Biochemist: The target is a DUF5082 domain-containing protein from Butyrivibrio, possibly just one domain of it: MGHQIVTKELRERPEIREKIDNCQNLIDTLTECKEAADGYQSSADSAVESCNTVVYEECEYLSGIYHDDIYIPYRDGFFEDIGTLDEGCATMFGEIDEIIEFLEEMISELEKDLYEEVEVVHWIYDD

The starting minibinder is: MSKRRAERIEEREEKRNKKELREVIKPYVLDPDGDKDDTLARLLWIIIRYFFLVRALRRFERR

Modelled complex:
Amino acid sequence: MGHQIVTKELRERPEIREKIDNCQNLIDTLTECKEAADGYQSSADSAVESCNTVVYEECEYLSGIYHDDIYIPYRDGFFEDIGTLDEGCATMFGEIDEIIEFLEEMISELEKDLYEEVEVVHWIYDD
Amino acid sequence: MSKRRAERIEEREEKRNKKELREVIKPYVLDPDGDKDDTLARLLWIIIRYFFLVRALRRFERR
């Protein structure tokens, strides 16, 4: 015949694990977005550098009132607007980082309730 | 608008923006039927709106 013994074991609560996975999934997606955006920012910086080189060289052949009063101010305004875009990217990366930090805090809170005690029945059989 | 006043407005909007971001995230995480794409779209809208607000404030300061 056999008899049973009962032990206490820990298991994950599936509803809590699911919520943690939702947080992590969003973190992973936001991280991928930030990495892709960083690549585009680097490409934009390179394009601005190339444009600045060409514009400066073209300026040597321009002269007069149109150069000084129209062309140069428009050129400088264009590069100022590009600098504003770089600041905007940094602001957006900062916002993404704060979202990730908040999600990591939520994960930490959820992990406090992740495990529960369950009773496991074992059968032991006599030969 | 003075530089100091624009900075105070920017700080208030930053705090408001952070609160709004958190309110979008919570329903997604806590609701088993949460929609990831809708949540991302709402987050991006809030971030982009904040970017344009900051840009407008800084261009006003340069005048």

Structural biologist: Every structure and binding effect here comes from prediction rather than laboratory measurement.

Biochemist: Suppose I introduce p.Lys18Met in the binder's first helix. The starting template has no reliable pose, so its residues have no known partners. What happens to binding?

Structural biologist: Predicted binding decreases. The mutant also lacks a dependable pose, so contacts can't explain why.

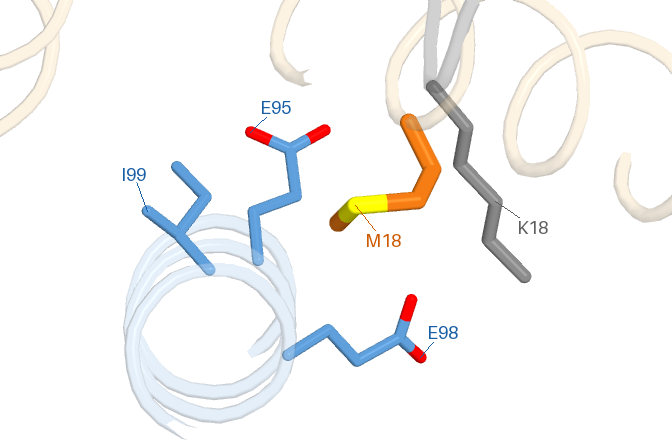
Binder p.Lys18Met near target Glu95, Glu98 and Ile99, with the old side chain gray, the new one orange and target residues blue. Only one of the repeated predictions is pictured each time, with dashes for its possible hydrogen bonds; some don't hold up in repeat predictions, and the text doesn't count them.

Biochemist: Does p.Arg59Val, late in the second helix, undermine the template?

Structural biologist: Yes, the prediction worsens. A positive charge is gone, and the binder's placement remains uncertain.

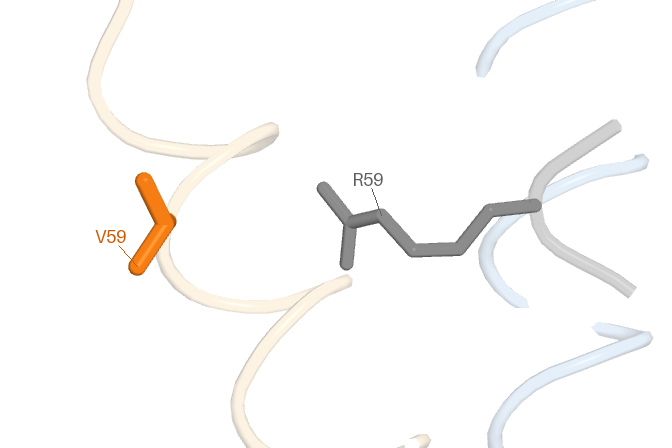
Binder p.Arg59Val, with the old binder overlaid on the new pose and no target residue close enough to draw.

Biochemist: Do p.Leu43Trp and p.Arg59Asn, both in the second helix, leave the target bound more firmly?

Structural biologist: No, less firmly in the model. Adding a bulky ring and removing that charge yields no trustworthy interface.

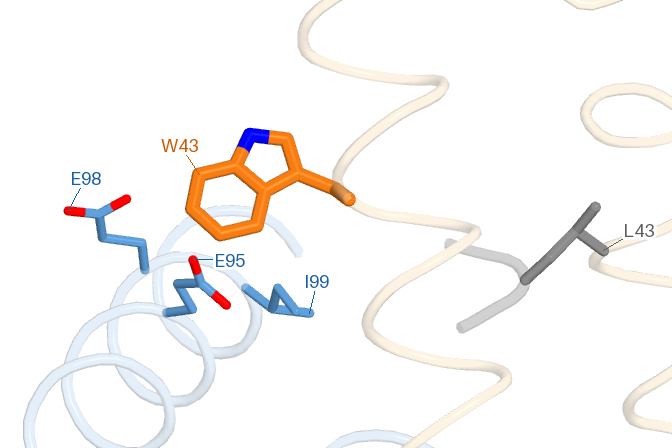
Binder p.Leu43Trp near target Glu95, Glu98 and Ile99, with the old binder overlaid on the new pose.

Biochemist: What happens with p.Leu21Lys in the first helix plus p.Pro32Ile in the loop?

Structural biologist: Computed binding decreases. The docking stays unresolved, and I can't separate the added charge from the lost proline.

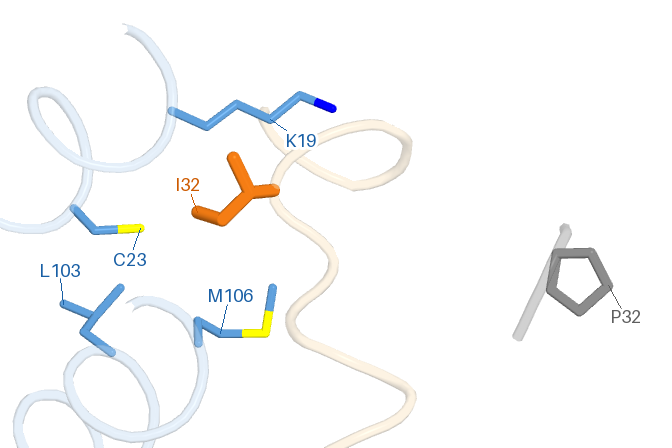
Binder p.Pro32Ile near target Lys19, Cys23, Leu103 and Met106, with the old binder overlaid on the new pose.

Biochemist: Do p.Leu40Met and p.Phe51Tyr, in the second helix, set the template back?

Structural biologist: No, the mutant is predicted to keep pace. Both swaps are conservative, and the pose is still unsettled.

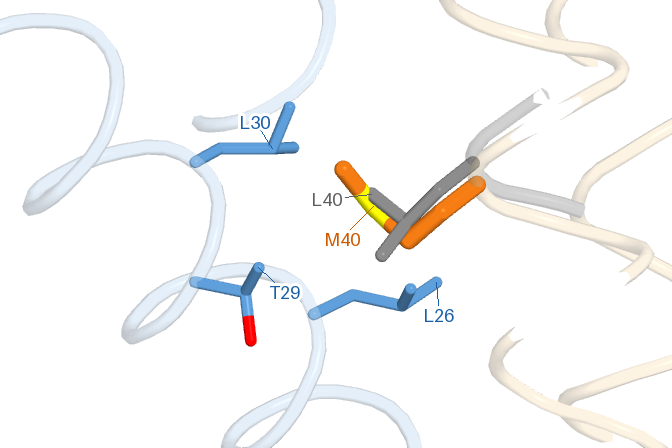
Binder p.Leu40Met near target Leu26, Thr29 and Leu30.

Biochemist: I'm curious whether p.Val29Lys, at the end of the first helix, gives a firmer hold.

Structural biologist: No, the modelled hold is weaker. A small hydrophobic side chain becomes long and charged, but there are no credible contacts to interpret.

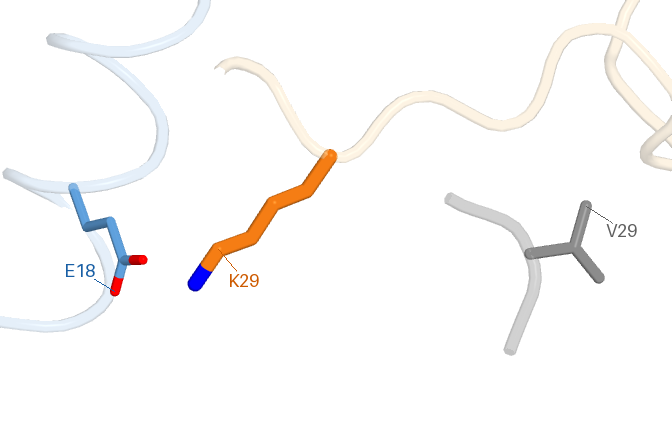
Binder p.Val29Lys near target Glu18, with the old binder overlaid on the new pose.

Biochemist: Say I introduce p.Leu21Tyr in the first helix. How does binding respond?

Structural biologist: Predicted binding increases greatly, and a well-defined pose appears. Tyr21 hydrogen-bonds to target Glu95 and rests against both Glu95 and Ile99. Tyrosine probably suits this mixed surface because its ring covers nonpolar atoms while its hydroxyl can reach a carboxylate. This mutant becomes the template.

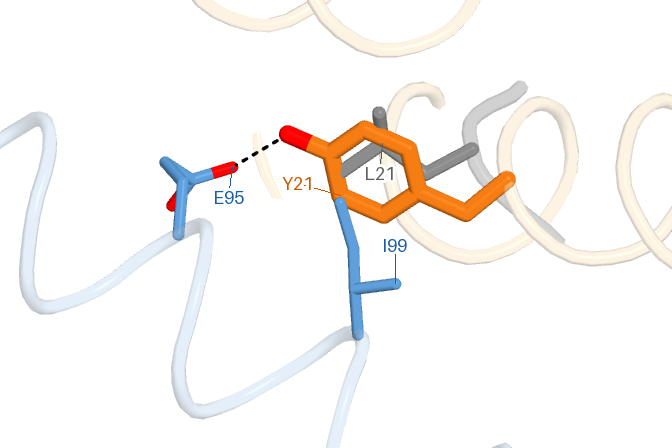
Binder p.Leu21Tyr with target Glu95 and Ile99.

Biochemist: Binder Val29 now nestles against target Lys19, Cys23 and Met106, and binder Phe51 lies over target Gly88. Do p.Val29Leu and p.Phe51Arg undermine that?

Structural biologist: Yes, severely, and the model no longer places the binder reliably. Leucine may crowd a snug site, or arginine may poorly replace a ring on the flat patch that glycine leaves. Either could be responsible.

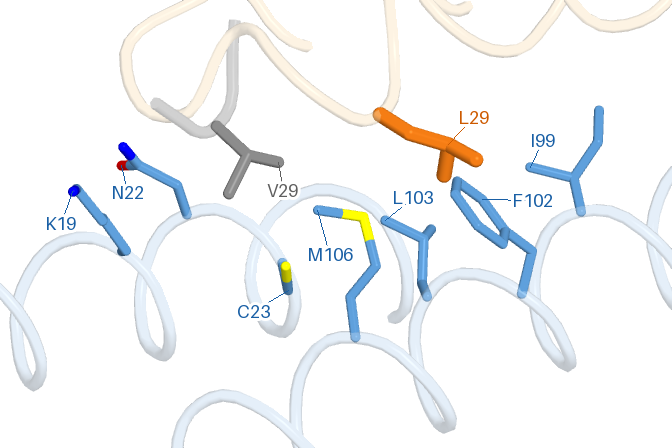
Binder p.Val29Leu overlaid on the template's pose, near target Lys19, Cys23, Phe102 and Met106.

Biochemist: Binder Lys18 only grazes target Glu98, while binder Leu40 contacts target Leu26, Thr29 and Leu30. Do p.Lys18Arg and p.Leu40His tighten binding?

Structural biologist: No, it is expected to be far weaker, with no stable placement. I suspect the polar histidine on a largely hydrophobic patch, since arginine preserves the charge, but neither mutation appears alone.

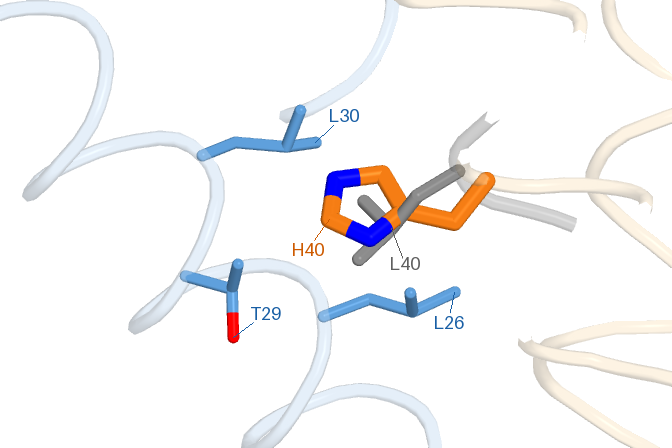
Binder p.Leu40His overlaid on the template's pose, near target Leu26, Thr29 and Leu30.

Biochemist: Binder Lys36, early in the second helix, leans on and hydrogen-bonds to target Asn25 and Thr29. What happens with p.Lys36Ala?

Structural biologist: Computed binding drops sharply, and the pose becomes uncertain. Alanine offers neither the reach nor the amino group, so lysine likely helps secure this end of the interface.

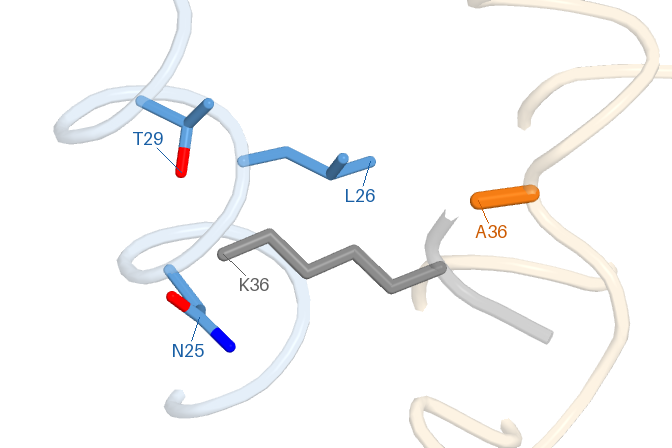
Binder p.Lys36Ala overlaid on the template's pose, near target Asn25, Leu26 and Thr29.

Biochemist: Do p.Lys18Glu and p.Tyr21Glu undercut the template, where those residues meet target Glu98 and the Glu95–Ile99 patch, respectively?

Structural biologist: Yes, the prediction is far worse, with no convincing pose. The pair removes the tyrosine and brings negative charges toward target glutamates, so lost packing and repulsion may both contribute.

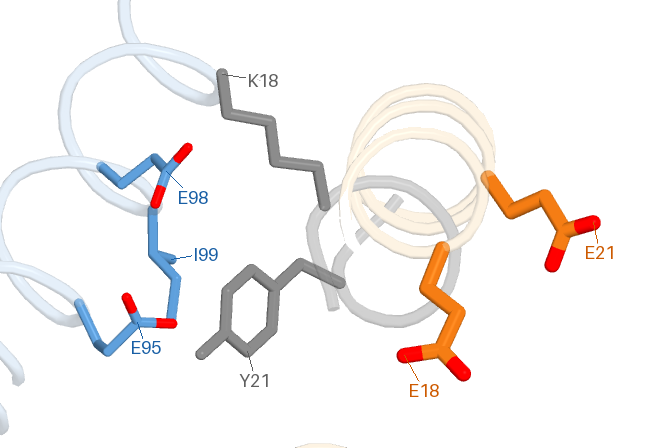
Binder p.Tyr21Glu and p.Lys18Glu overlaid on the template's pose, near target Glu95, Glu98 and Ile99.

Biochemist: Binder Lys26, in the first helix, brushes target Phe102 and Met106. Does p.Lys26Met grip more firmly?

Structural biologist: No, about as firmly in the model. Methionine settles against target Met106 and binder Thr39 meets target Leu26, but binder Lys36 loses its hydrogen bond to target Asn25. These may cancel out, and the template stays.

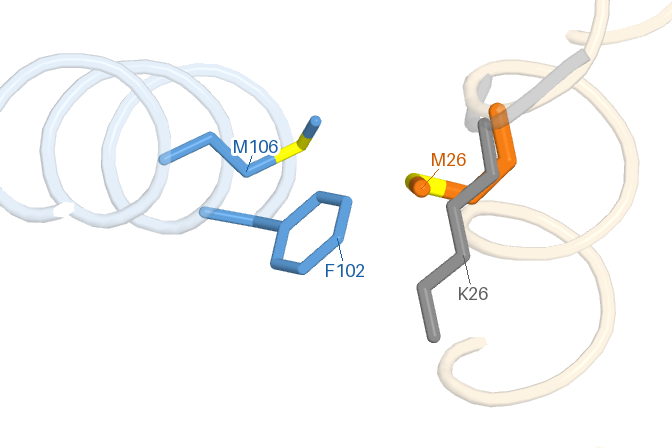
Binder p.Lys26Met with target Phe102 and Met106.

Biochemist: Binder Glu14, in the first helix, sits close to target Glu95 and Glu98. What does p.Glu14Lys do?

Structural biologist: Predicted binding increases. Lys14 forms salt bridges with both glutamates, presumably turning repulsion into attraction. Elsewhere, binder Arg62 replaces Arg58 as the salt-bridge partner of target Glu87. This is the new template.

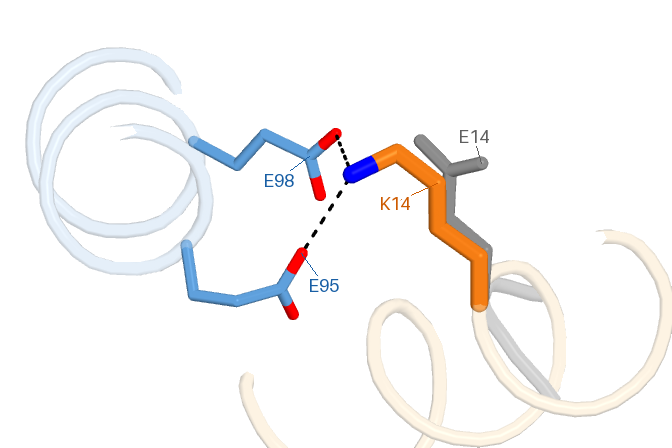
Binder p.Glu14Lys with target Glu95 and Glu98.

Biochemist: Does p.Leu40Val undermine the leucine's hold on target Leu26, Thr29 and Leu30?

Structural biologist: Overall, the mutant keeps pace in the prediction. Of those three, valine reaches only Thr29. Binder Lys36 and Ile47 lose some contacts, while binder Ile25 gains target Leu26 and binder Phe51 gains target Glu87 and Thr91. Leucine's full bulk seems dispensable, but the template is unchanged.

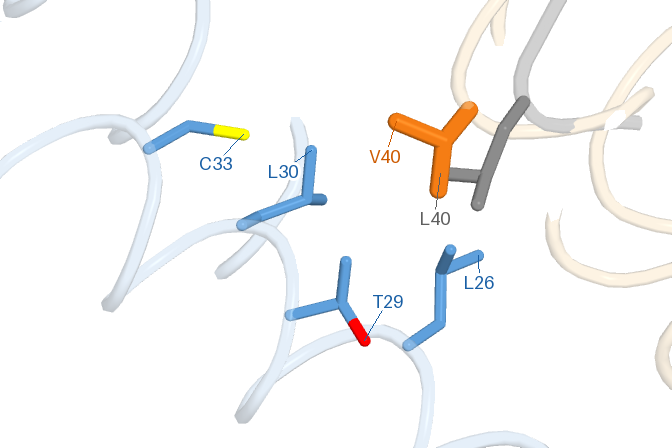
Binder p.Leu40Val with target Leu26, Thr29, Leu30 and Cys33.

Biochemist: Binder Tyr21 engages target Glu95 and Ile99, and binder Ile47, in the second helix, touches both plus target Met92. Do p.Tyr21Arg and p.Ile47Thr bind more firmly?

Structural biologist: No, far less firmly by prediction. Arg21 still lies against Glu95 and Ile99 and makes salt bridges with target Glu95 and Glu98. However, Thr47 keeps only Met92, binder Lys14 loses its bridge to Glu95, and binder Leu30 leaves target Lys19. The new charge pairs apparently can't offset losing the ring and some hydrophobic packing, though I can't divide the blame.

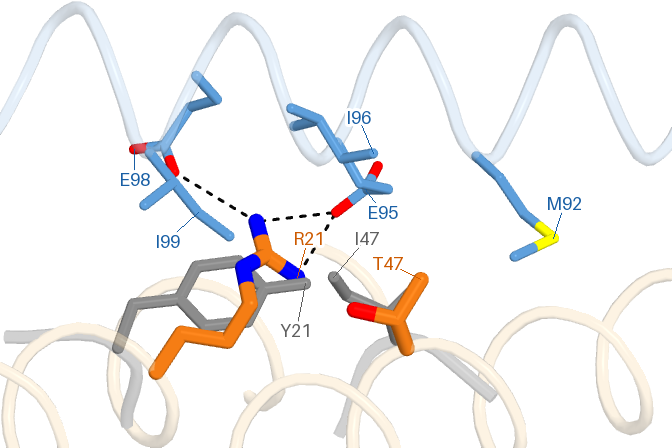
Binder p.Tyr21Arg and p.Ile47Thr with target Met92, Glu95, Ile96, Glu98 and Ile99.

Biochemist: Suppose I combine p.Leu40Ala, facing target Leu26, Thr29 and Leu30, with p.Ile47Met, facing target Met92, Glu95 and Ile99. What happens to binding?

Structural biologist: Modelled binding increases, and both mutations are kept. Ala40 only skims its three neighbors, while Met47 lies against target Glu95 and Ile96. Binder Tyr28 and Asp31 gain hydrogen bonds to target Asn22, involving backbone atoms. Binder Ile25 leaves target Leu103, and binder Lys36 loses its Asn25 hydrogen bond and Thr29 packing. Perhaps a smaller residue and a more flexible one let the binder reseat, but neither earns the credit alone.

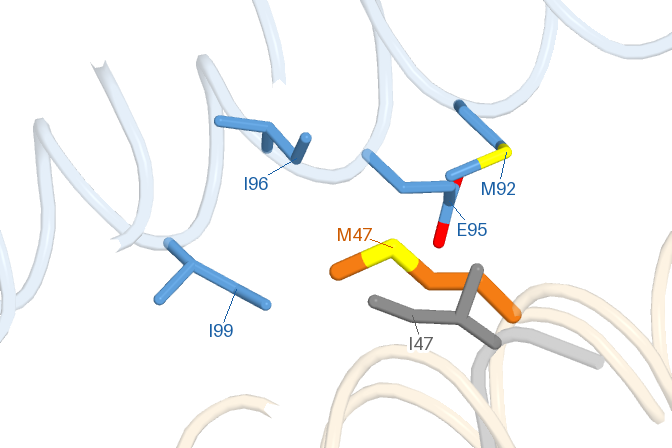
Binder p.Ile47Met with target Met92, Glu95, Ile96 and Ile99.

Biochemist: Which design is best overall?

Structural biologist: That one, carrying p.Glu14Lys, p.Leu21Tyr, p.Leu40Ala and p.Ile47Met. It has a confidently modelled interface and is predicted to bind far better than the start: MSKRRAERIEEREKKRNKKEYREVIKPYVLDPDGDKDDTAARLLWIMIRYFFLVRALRRFERR

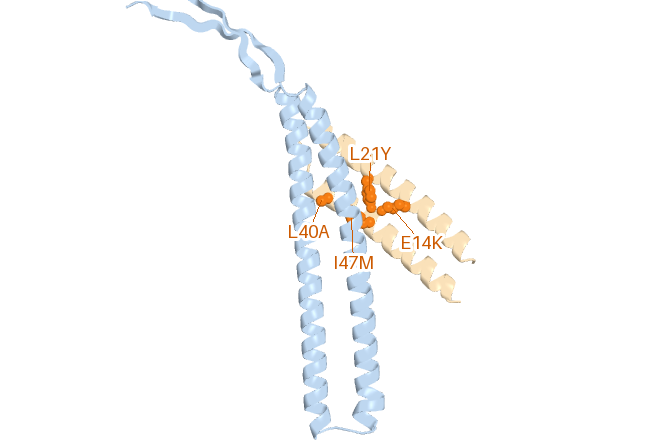
The final complex, with the target pale blue, the binder pale orange and side chains that differ from the start as orange spheres.

Biochemist: So what does this target want from a binder?

Structural biologist: The predictions favor tyrosine at binder position 21, pairing a ring with a hydrogen bond at target Glu95 and Ile99, and a positive charge at 14 for target Glu95 and Glu98. Those are the gains traceable to single mutations. They also favor keeping binder Lys36 beside target Asn25, although its hydrogen bond there seems expendable.

The rest is largely packing. Binder Val29 fits against target Lys19, Cys23 and Met106, binder Leu43 against target Leu26 and Ile99, and binder Phe51 over target Gly88 and Thr91. Binder Tyr28, Val29 and Asp31 hydrogen-bond to target Asn22. A small nonpolar residue at binder position 40 works well alongside methionine at 47.

The models argue against acidic residues facing the target's glutamates, and against shortening Lys36 to alanine. More tentatively, since the evidence comes from double mutants, avoid enlarging Val29, putting polar residues at 40 or 47, or trading the rings at 21 and 51 for charges, even where new salt bridges form.